A histidine on a short helix, with a glutamate one turn away, is the landmark of this site on a TSP type-1 domain of mouse thrombospondin type-1 domain-containing protein 7B. The binder is an antibody Fv. The structures and binding effects described here all come from computation, and none has been measured.

Target sequence: DLFQWEVSDWHRCLLVPGAQGEPRPRAVECVTAQHGLQHRTVRCLQKLNRTMVSNEICEHFAPQPPTEQACLIPCP

Starting design: VH: EVQLVQSGAEVKKPGASVKVSCKASGYSLTNAFIHWVRQAPGQGLEWIGYIVPQFGLKTYRRKFQGRVTMTADTSTSTVYMELSSLRSEDTAVYYCARSSFGSGESGRFEYWGQGTLVTVSS VL: DVQVTQSPSSLSASVGDRVTITCRSSQSLLDFDGRNLLSWYLHKPGKAPQLLIYEASNRASGVPDRFSGSGSGTDFTLTISSLQPEDFATYYCQQGYKSPLTFGQGTKVEIK

Predicted structure:
């Protein structure tokens, strides 16, 4: 195909939305992994020249890959 | 300089079809989206869909799915929008508009045709 | 679908007035590269719409500097710093983030 979705690596797992800036539990006090979300960038590339084009184009060939997913922040 | 020149006004009866043309001058239809937008009397702007002429890619707003067909003739740099099973509610000025291919640019309507009035009346 | 809603629906103003129109989106219009994919158009009867502002704050070519746009994410504003006679028109915001592309319902700016 002439176009493909290109994804970044997942960014680090962060606590549930709205938890920005909250202190992380200390290792000795952590007993279960906590739920979080991680994000990545998703871009539409024209393969031949690796030029970024509108996501509308890639949507015709495949659904956009997820930009976020659930993840666990394990105890240290 | 890009210009979009549309075909002239049309008067149609309910149940008929209309085909409006949009000719791009000054540049080819490559690396472009051609959108169609209409405005019924007393109403706001309503997006109908787009065609990417270079690749034949098309997206139609759900309410027009099944009644609208967009085509392109790259040899004449012309895009067409055909709307079938016309109703009085389809009376509107129909515009074509061009946006660019690049990331983040497809929804920016930089160039517009002059508009084509389509009147649907018994 | 992404909805955009304008306020007010209409307003009356005099030449020289400062005019502010707001646009609110049902979801963020910020893309991964930090661009707010929100455009503003001016529309007069009998003429084609004219692009005024793209990416929330950039003036299109040839647009006078009395027009400015601001905002990010879901909340956006078009400002006309000193209204001129040719500015009496209907203004539309439009999200360019995701199909179906959608316009606000319009704001009619009328002479007082």
């Amino acid at each position: 195909d002439l176009f493909q979705w290109e994804v970044s690596d997942w960014h680090r797992c962060l606590l549930v939305p709205g938890a920005q800036g909250e202190p992380r539990p200390r290792a000795v006090e952590c007993v279960t992994a906590q739920h979080g979300l991680q994000h990545r960038t998703v871009r539409c590339l024209q393969k031949l020249n690796r030029t970024m084009v509108s996501n509308e184009i890639c949507e015709h060939f495949a659904p956009q890959p997820p930009t976020e997913q659930a993840c666990l922040i394990p105890c240290p | 300089e890009v210009q979009l020149v549309q075909s002239g006004a049309e008067v149609k009866k309910p149940g008929a079809s209309v085909k409006v043309s949009c000719k791009a001058s000054g540049y080819s239809l490559t690396n472009a989206f051609i959108h169609w937008v209409r405005q019924a009397p007393g109403q706001g702007l309503e997006w109908i869909g787009y065609i990417v002429p270079q690749f034949g890619l098309k997206t139609y707003r759900r309410k027009f799915q099944g009644r609208v067909t967009m085509t392109a003739d790259t040899s004449t740099s012309t895009v067409y929008m055909e709307l079938s099973s016309l109703r009085s509610e389809d009376t509107a000025v129909y515009y074509c508009a061009r946006s660019s291919f690049g990331s983040g640019e497809s929804g920016r309507f930089e160039y517009w045709g002059q508009g084509t009035l389509v009147t649907v009346s018994s | 679908d992404v909805q955009v809603t304008q306020s007010p629906s209409s307003l009356s103003a005099s030449v020289g007035d400062r005019v502010t129109i707001t646009c609110r989106s049902s979801q963020s219009l910020l893309d991964f590269d930090g661009r707010n994919l929100l455009s503003w158009y001016l529309h007069k009867p009998g003429k084609a719409p004219q692009l005024l502002i793209y990416e929330a704050s950039n003036r299109a070519s040839g647009v006078p500097d009395r027009f400015s746009g601001s905002g990010s994410g879901t909340d956006f504003t078009l400002t006309i710093s000193s209204l001129q006679p040719e500015d009496f028109a209907t203004y539309y915001c439009q999200q360019g983030y995701k199909s179906p592309l959608t316009f606000g319902q319009g704001t009619k700016v009328e002479i007082k």

Numbering runs sequentially along each chain rather than by an antibody scheme. At the start, that histidine, target His60, forms hydrogen bonds with heavy-chain Tyr50 and Thr59 and lies against heavy-chain Leu57. The glutamate, target Glu56, bonds with heavy-chain Tyr50 and light-chain Ser99. CDR-H3 runs along target Met52 to Ser54, while CDR-L1 reaches target Thr41 and Arg43. Each design makes one swap in the baseline, the best design so far, and is compared with it.

## Design 1: heavy-chain position 58

Swapping heavy-chain lysine 58 to leucine, in CDR-H2, leaves predicted binding about the same. Either side chain only grazes target His60, which suggests that the charge here matters little. Elsewhere, heavy-chain Phe101 loses touch with target Phe3. The lysine stays.

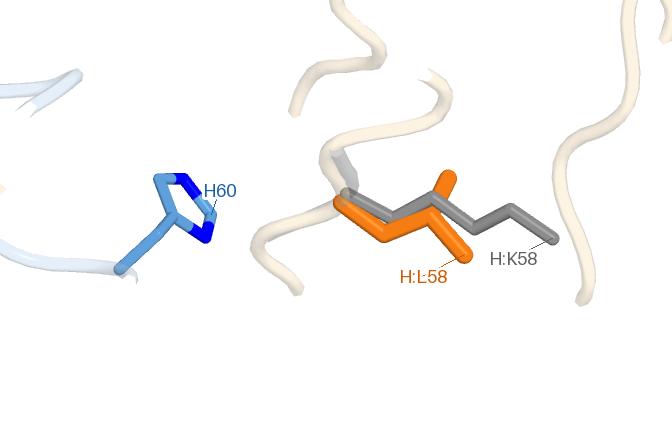
Heavy-chain lysine 58 to leucine beside target His60, with the old side chain gray, the new one orange and the target's residues blue. Each close-up shows one of several predicted models, with close polar atoms joined by dashes; the discussion ignores those that don't recur across predictions.

## Design 2: light-chain position 32

Light-chain phenylalanine 32 to aspartate, in CDR-L1, has a neutral predicted effect. The ring rests on target Thr41, whereas aspartate hydrogen-bonds to the backbone of target Val42. Heavy-chain Ser103 gains contacts too, but light-chain Asp33 loses its salt bridge to target Arg43. Gains and losses may cancel, and the baseline stands.

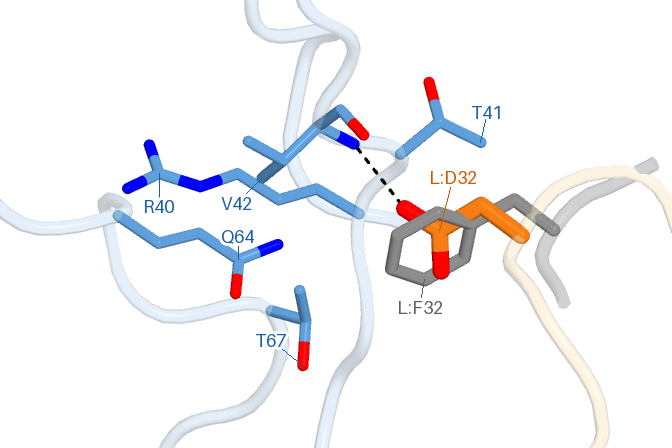
Light-chain phenylalanine 32 to aspartate, with target Thr41, Val42 and their neighbours.

## Design 3: light-chain position 33

With light-chain aspartate 33 to phenylalanine, the antibody is predicted to bind slightly worse. This CDR-L1 residue trades its salt bridge to target Arg43 for nonpolar contact with target Met52. The charge pair seems worth a little more than what replaces it, and the aspartate remains.

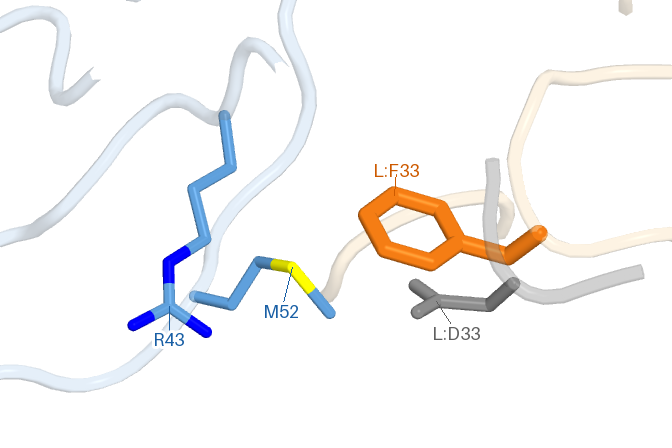
Light-chain aspartate 33 to phenylalanine, with target Arg43 and Met52.

## Design 4: heavy-chain position 33

Heavy-chain phenylalanine 33 to methionine makes little predicted difference. The CDR-H1 ring covers target Ser54, Glu56 and Ile57, while the flexible methionine finds no lasting partner. New contacts from heavy-chain Leu57 and Ser103 may compensate. The swap is not kept.

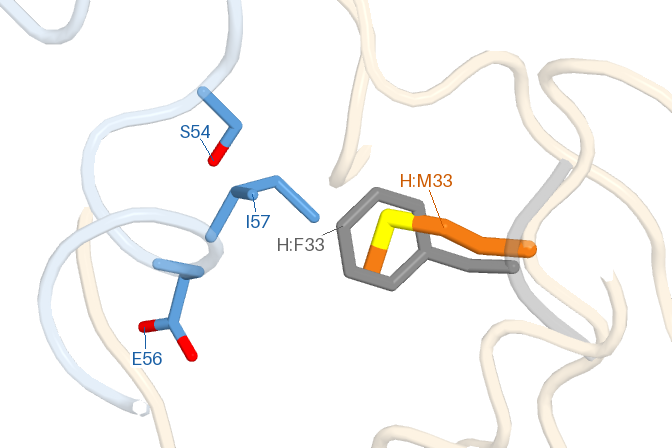
Heavy-chain phenylalanine 33 to methionine, with target Ser54, Glu56 and Ile57.

## Design 5: light-chain position 32

The predicted effect of light-chain phenylalanine 32 to isoleucine is negative. Both residues touch target Thr41, so the local contacts do not explain it. The losses lie farther off: heavy-chain Thr59 gives up its hydrogen bond to target His60, and heavy-chain Phe101 leaves target Phe3 and Val53. The branched side chain may shift how the antibody sits, and it is set aside.

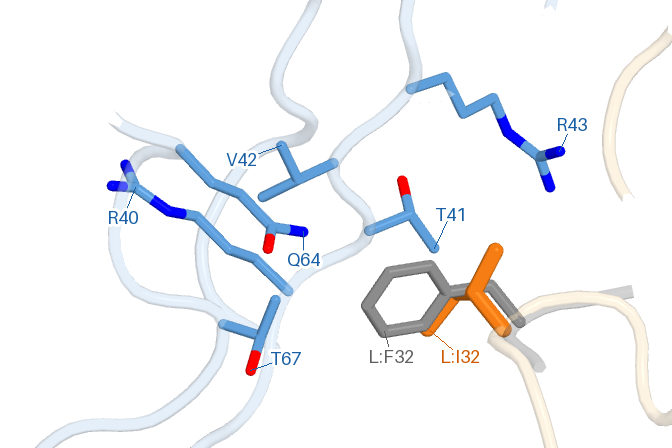
Light-chain phenylalanine 32 to isoleucine, with target Arg40 through Arg43, Gln64 and Thr67.

## Design 6: light-chain position 32

A design with light-chain phenylalanine 32 to tryptophan is predicted to bind about as well as the baseline. The larger ring extends beyond target Thr41 to Arg43 and Met52, but the salt bridge from light-chain Asp33 disappears. Broader contact apparently does no more than offset that loss, and the baseline is unchanged.

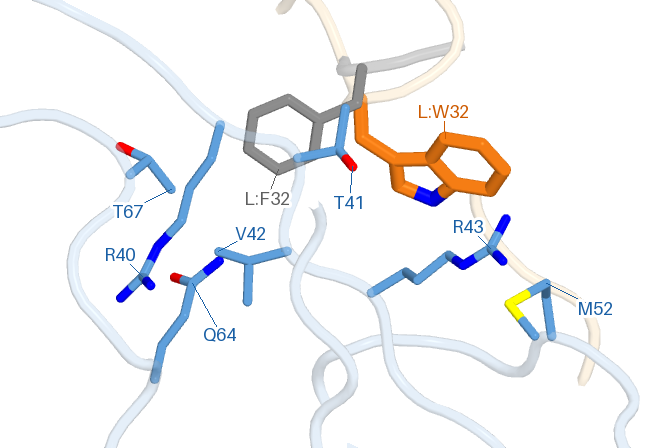
Light-chain phenylalanine 32 to tryptophan, among target residues including Thr41, Arg43 and Met52.

## Design 7: heavy-chain position 57

Heavy-chain leucine 57 to histidine has a large negative predicted effect. In CDR-H2, the leucine lies against His60 and Phe61 of the target helix. With histidine, the antibody cannot be placed reliably, so no new contacts can be read. A polar ring is probably a poor substitute for an aliphatic side chain on this surface. Leucine is retained.

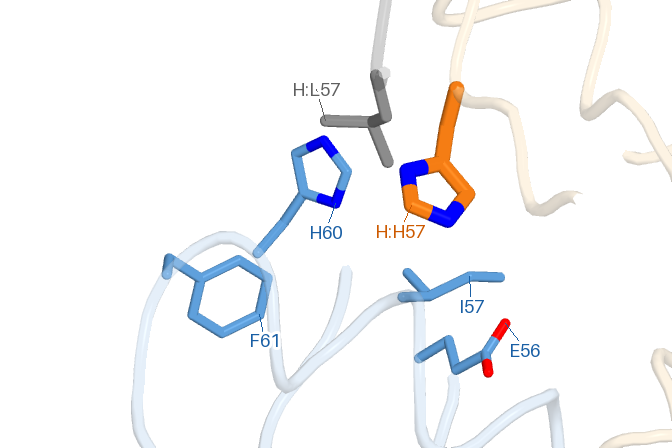
Heavy-chain leucine 57 to histidine, with target Glu56, Ile57, His60 and Phe61.

## Design 8: heavy-chain position 101

With heavy-chain phenylalanine 101 to isoleucine, in CDR-H3, the antibody is predicted to bind better. Isoleucine gives up target Phe3 but keeps the contacts with target Val53 and Ile57 and the backbone hydrogen bond to target Ser54. Meanwhile, heavy-chain Leu57 reaches target Ile57, and heavy-chain Ser103 reaches target Val53. A smaller hydrophobic residue may let its neighbours settle closer. This design becomes the baseline.

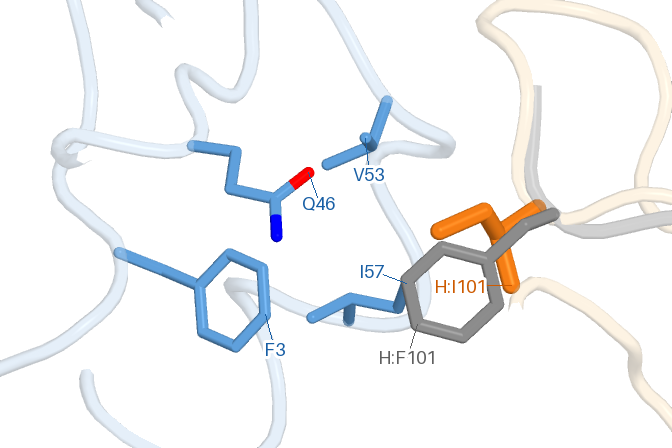
Heavy-chain phenylalanine 101 to isoleucine, with target Phe3, Gln46, Val53 and Ile57.

## Design 9: light-chain position 32

Predicted binding holds level after light-chain phenylalanine 32 to asparagine. In the current baseline, the ring touches target Thr41 and Thr67. Asparagine replaces those contacts with hydrogen bonds to target Gln64 and the target Val42 backbone. The exchange appears even and is not carried forward.

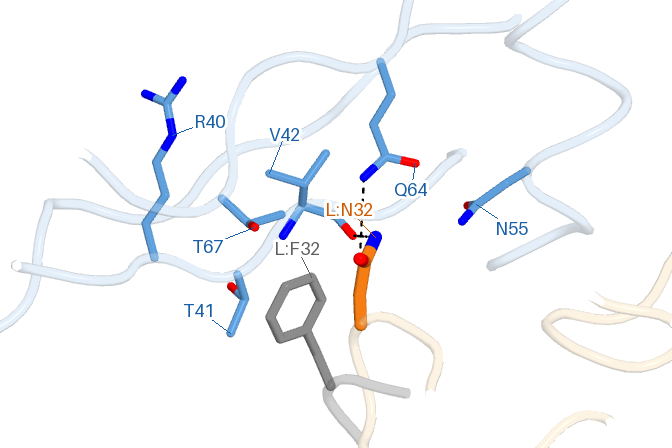
Light-chain phenylalanine 32 to asparagine, near target Thr41, Val42, Gln64 and Thr67.

## Design 10: heavy-chain position 57

Heavy-chain leucine 57 to asparagine gives a design predicted to bind far worse. Leucine now contacts target Ile57, His60 and Phe61, whereas the variant has no trustworthy binding arrangement. Since asparagine is close to leucine in size, the likely problem is polarity, as with histidine. The baseline keeps its leucine.

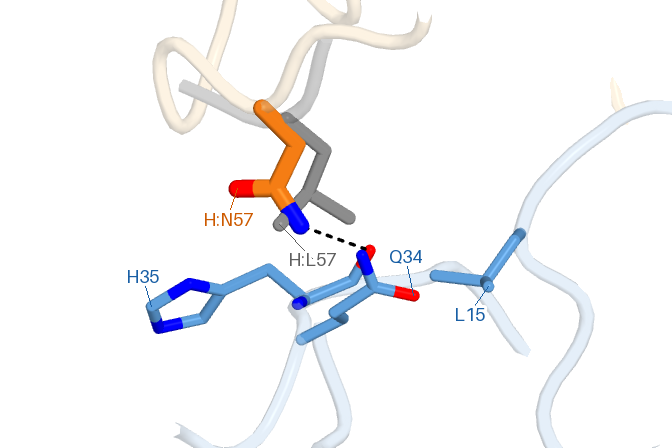
Heavy-chain leucine 57 to asparagine, with the old binder overlaid on the new pose and target Leu15, Gln34 and His35 drawn.

## Design 11: heavy-chain position 59

The predicted effect of heavy-chain threonine 59 to tryptophan, in CDR-H2, is neutral. Threonine hydrogen-bonds to target His60, while tryptophan leans against it. Other contacts shift both ways, and the salt bridge to target Arg43 is lost. The added bulk seems to bring no net benefit, and threonine stays.

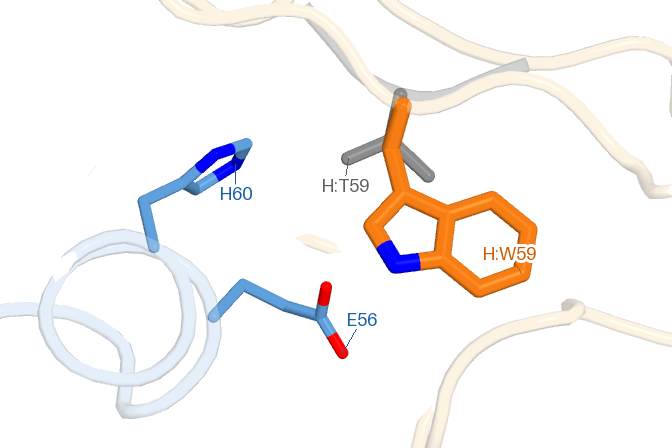
Heavy-chain threonine 59 to tryptophan, with target Glu56 and His60.

## Design 12: light-chain position 32

Light-chain phenylalanine 32 to serine has a positive predicted effect. Serine preserves the contacts with target Thr41 and Thr67 and adds a hydrogen bond to the target Val42 backbone. Aspartate and asparagine also make that bond, but sacrifice other contacts. The small hydroxyl side chain seems to gain it at no such cost, and this design is the new baseline.

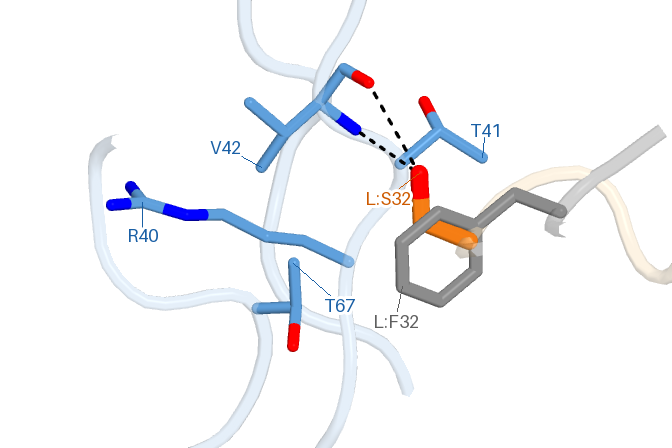
Light-chain phenylalanine 32 to serine, with target Arg40, Thr41, Val42 and Thr67.

## Design 13: light-chain position 33

After light-chain aspartate 33 to glutamate, the antibody is predicted to bind far worse. Aspartate sits against target Arg43 and pairs with its charge, while glutamate leaves the modelled complex uncertain. The charge is the same, so the extra length may be responsible, although the contacts do not explain why phenylalanine costs so much less here. Aspartate is kept.

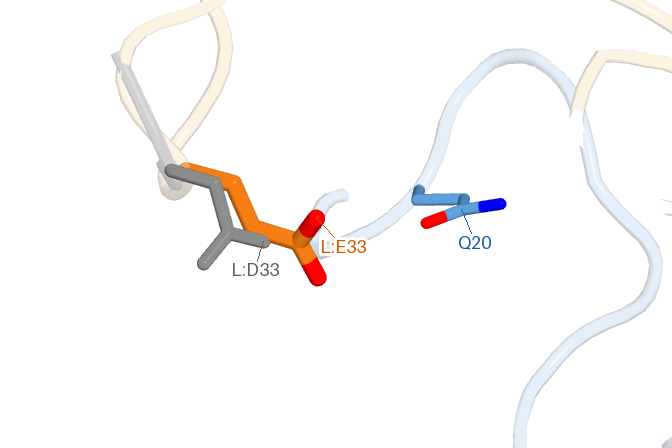
Light-chain aspartate 33 to glutamate, with the old binder overlaid on the new pose and target Gln20 drawn.

## Design 14: heavy-chain position 102

The predicted effect of heavy-chain glycine 102 to leucine is slightly positive. This CDR-H3 glycine only brushes target Met52, Val53 and Ser54, and leucine adds an equally light touch on target Thr51. Next door, heavy-chain Ser103 gains a backbone hydrogen bond with target Met52. Leucine allows less backbone freedom than glycine and may steady the loop. The swap joins the baseline.

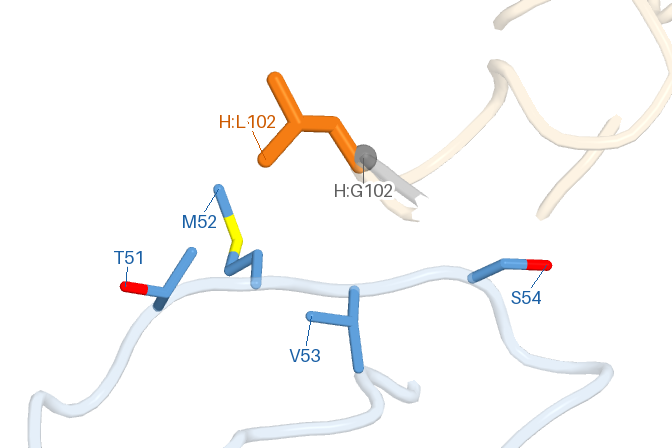
Heavy-chain glycine 102 to leucine, with target Thr51 through Ser54.

## Design 15: heavy-chain position 107

Heavy-chain glycine 107 to asparagine leaves predicted binding essentially unchanged. Neither residue makes a persistent target contact from this part of CDR-H3. Heavy-chain Tyr50 gains contact with target His60, perhaps balancing a lost hydrogen bond between heavy-chain Ser106 and target Ser54. Glycine remains.

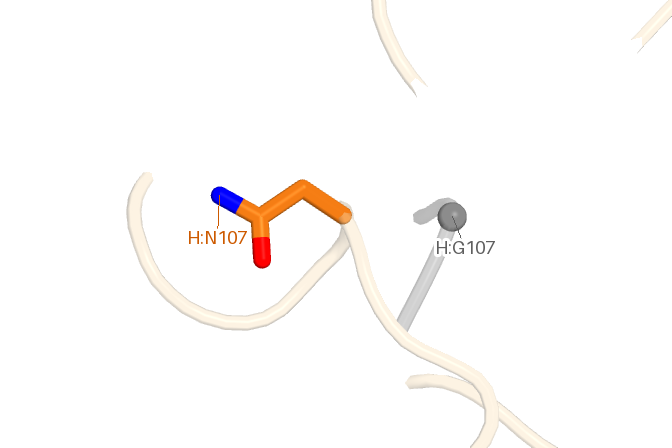
Heavy-chain glycine 107 to asparagine, with no target residue near enough to draw.

## Design 16: light-chain position 32

Swapping light-chain serine 32 to histidine yields a design predicted to bind worse. Histidine still touches target Thr41 and Thr67 but lacks the hydrogen bond to the target Val42 backbone. Its ring probably cannot place a polar atom where the hydroxyl does, and serine is retained.

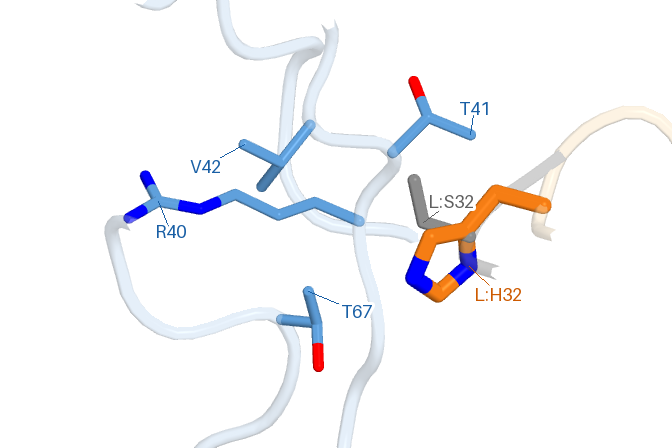
Light-chain serine 32 to histidine, with target Arg40, Thr41, Val42 and Thr67.

## Design 17: heavy-chain position 101

Heavy-chain isoleucine 101 to valine is predicted to be neutral. One carbon smaller, valine loses target Val53 but holds both the contact with target Ile57 and the backbone bond to target Ser54. Those appear sufficient for a compact hydrophobic residue here. The baseline keeps isoleucine.

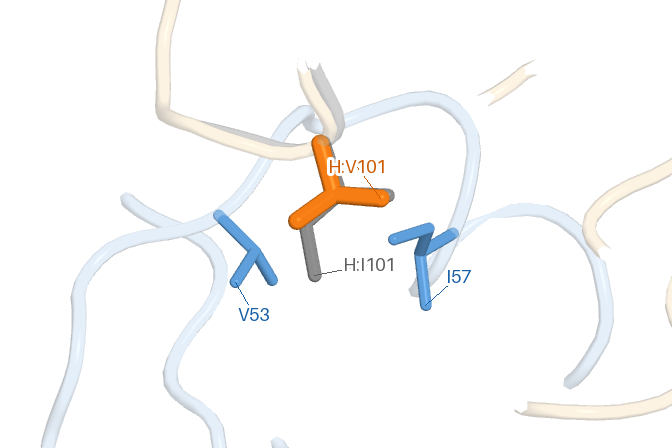
Heavy-chain isoleucine 101 to valine, with target Val53 and Ile57.

## Design 18: heavy-chain position 106

For heavy-chain serine 106 to proline, in CDR-H3, the predicted effect is negative. Serine hydrogen-bonds to target Ser54, whereas proline, lacking a hydroxyl, merely rests against it. Heavy-chain Ile101 and Ser103 also lose target Val53, so the rigid ring may reshape the loop as well. The swap is dropped.

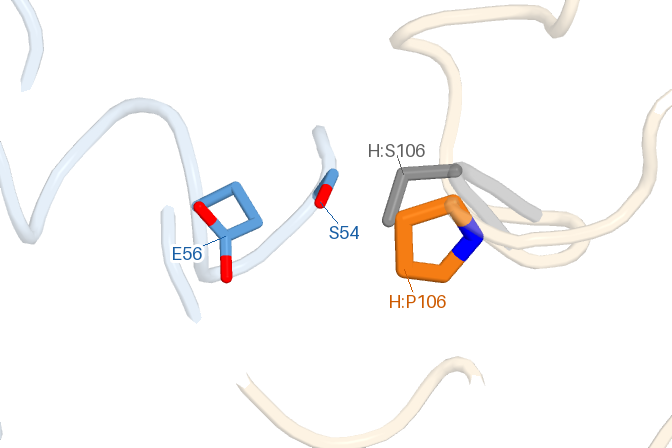
Heavy-chain serine 106 to proline, with target Ser54 and Glu56.

## What the target wants

The best design overall is design 14, which combines heavy-chain phenylalanine 101 to isoleucine, light-chain phenylalanine 32 to serine and heavy-chain glycine 102 to leucine. It is predicted to bind far better than the start, with a confidently modelled interface.

Final design: VH: EVQLVQSGAEVKKPGASVKVSCKASGYSLTNAFIHWVRQAPGQGLEWIGYIVPQFGLKTYRRKFQGRVTMTADTSTSTVYMELSSLRSEDTAVYYCARSSILSGESGRFEYWGQGTLVTVSS VL: DVQVTQSPSSLSASVGDRVTITCRSSQSLLDSDGRNLLSWYLHKPGKAPQLLIYEASNRASGVPDRFSGSGSGTDFTLTISSLQPEDFATYYCQQGYKSPLTFGQGTKVEIK

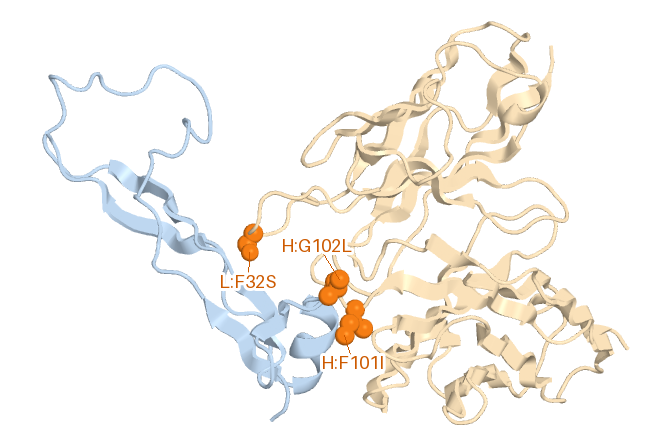
The whole final complex, with the target pale blue, the binder pale orange and the side chains that differ from the start as orange spheres.

On the target helix, the predictions favor a nonpolar leucine at heavy-chain 57, against target Ile57, His60 and Phe61. Around it, heavy-chain Tyr50 and Thr59 and light-chain Ser99 supply the hydrogen bonds to target Glu56 and His60. Heavy-chain Phe33 and Phe55 add aromatic contact. There is some latitude here, since methionine at heavy-chain 33 and tryptophan at heavy-chain 59 are both tolerated.

Along target Met52 to Ser54, the predictions favor a CDR-H3 that pairs backbone to backbone through heavy-chain 101 and 103, with isoleucine or valine at 101, a hydrogen-bonding serine at 106 and a slight preference for leucine over glycine at 102. On the light chain, they favor a small serine at 32 that bonds to the target Val42 backbone, and aspartate at 33 opposite target Arg43.

The largest predicted penalties come from polar histidine or asparagine at heavy-chain 57 and from glutamate at light-chain 33. Also best avoided are isoleucine or histidine at light-chain 32, proline at heavy-chain 106 and, more mildly, phenylalanine at light-chain 33.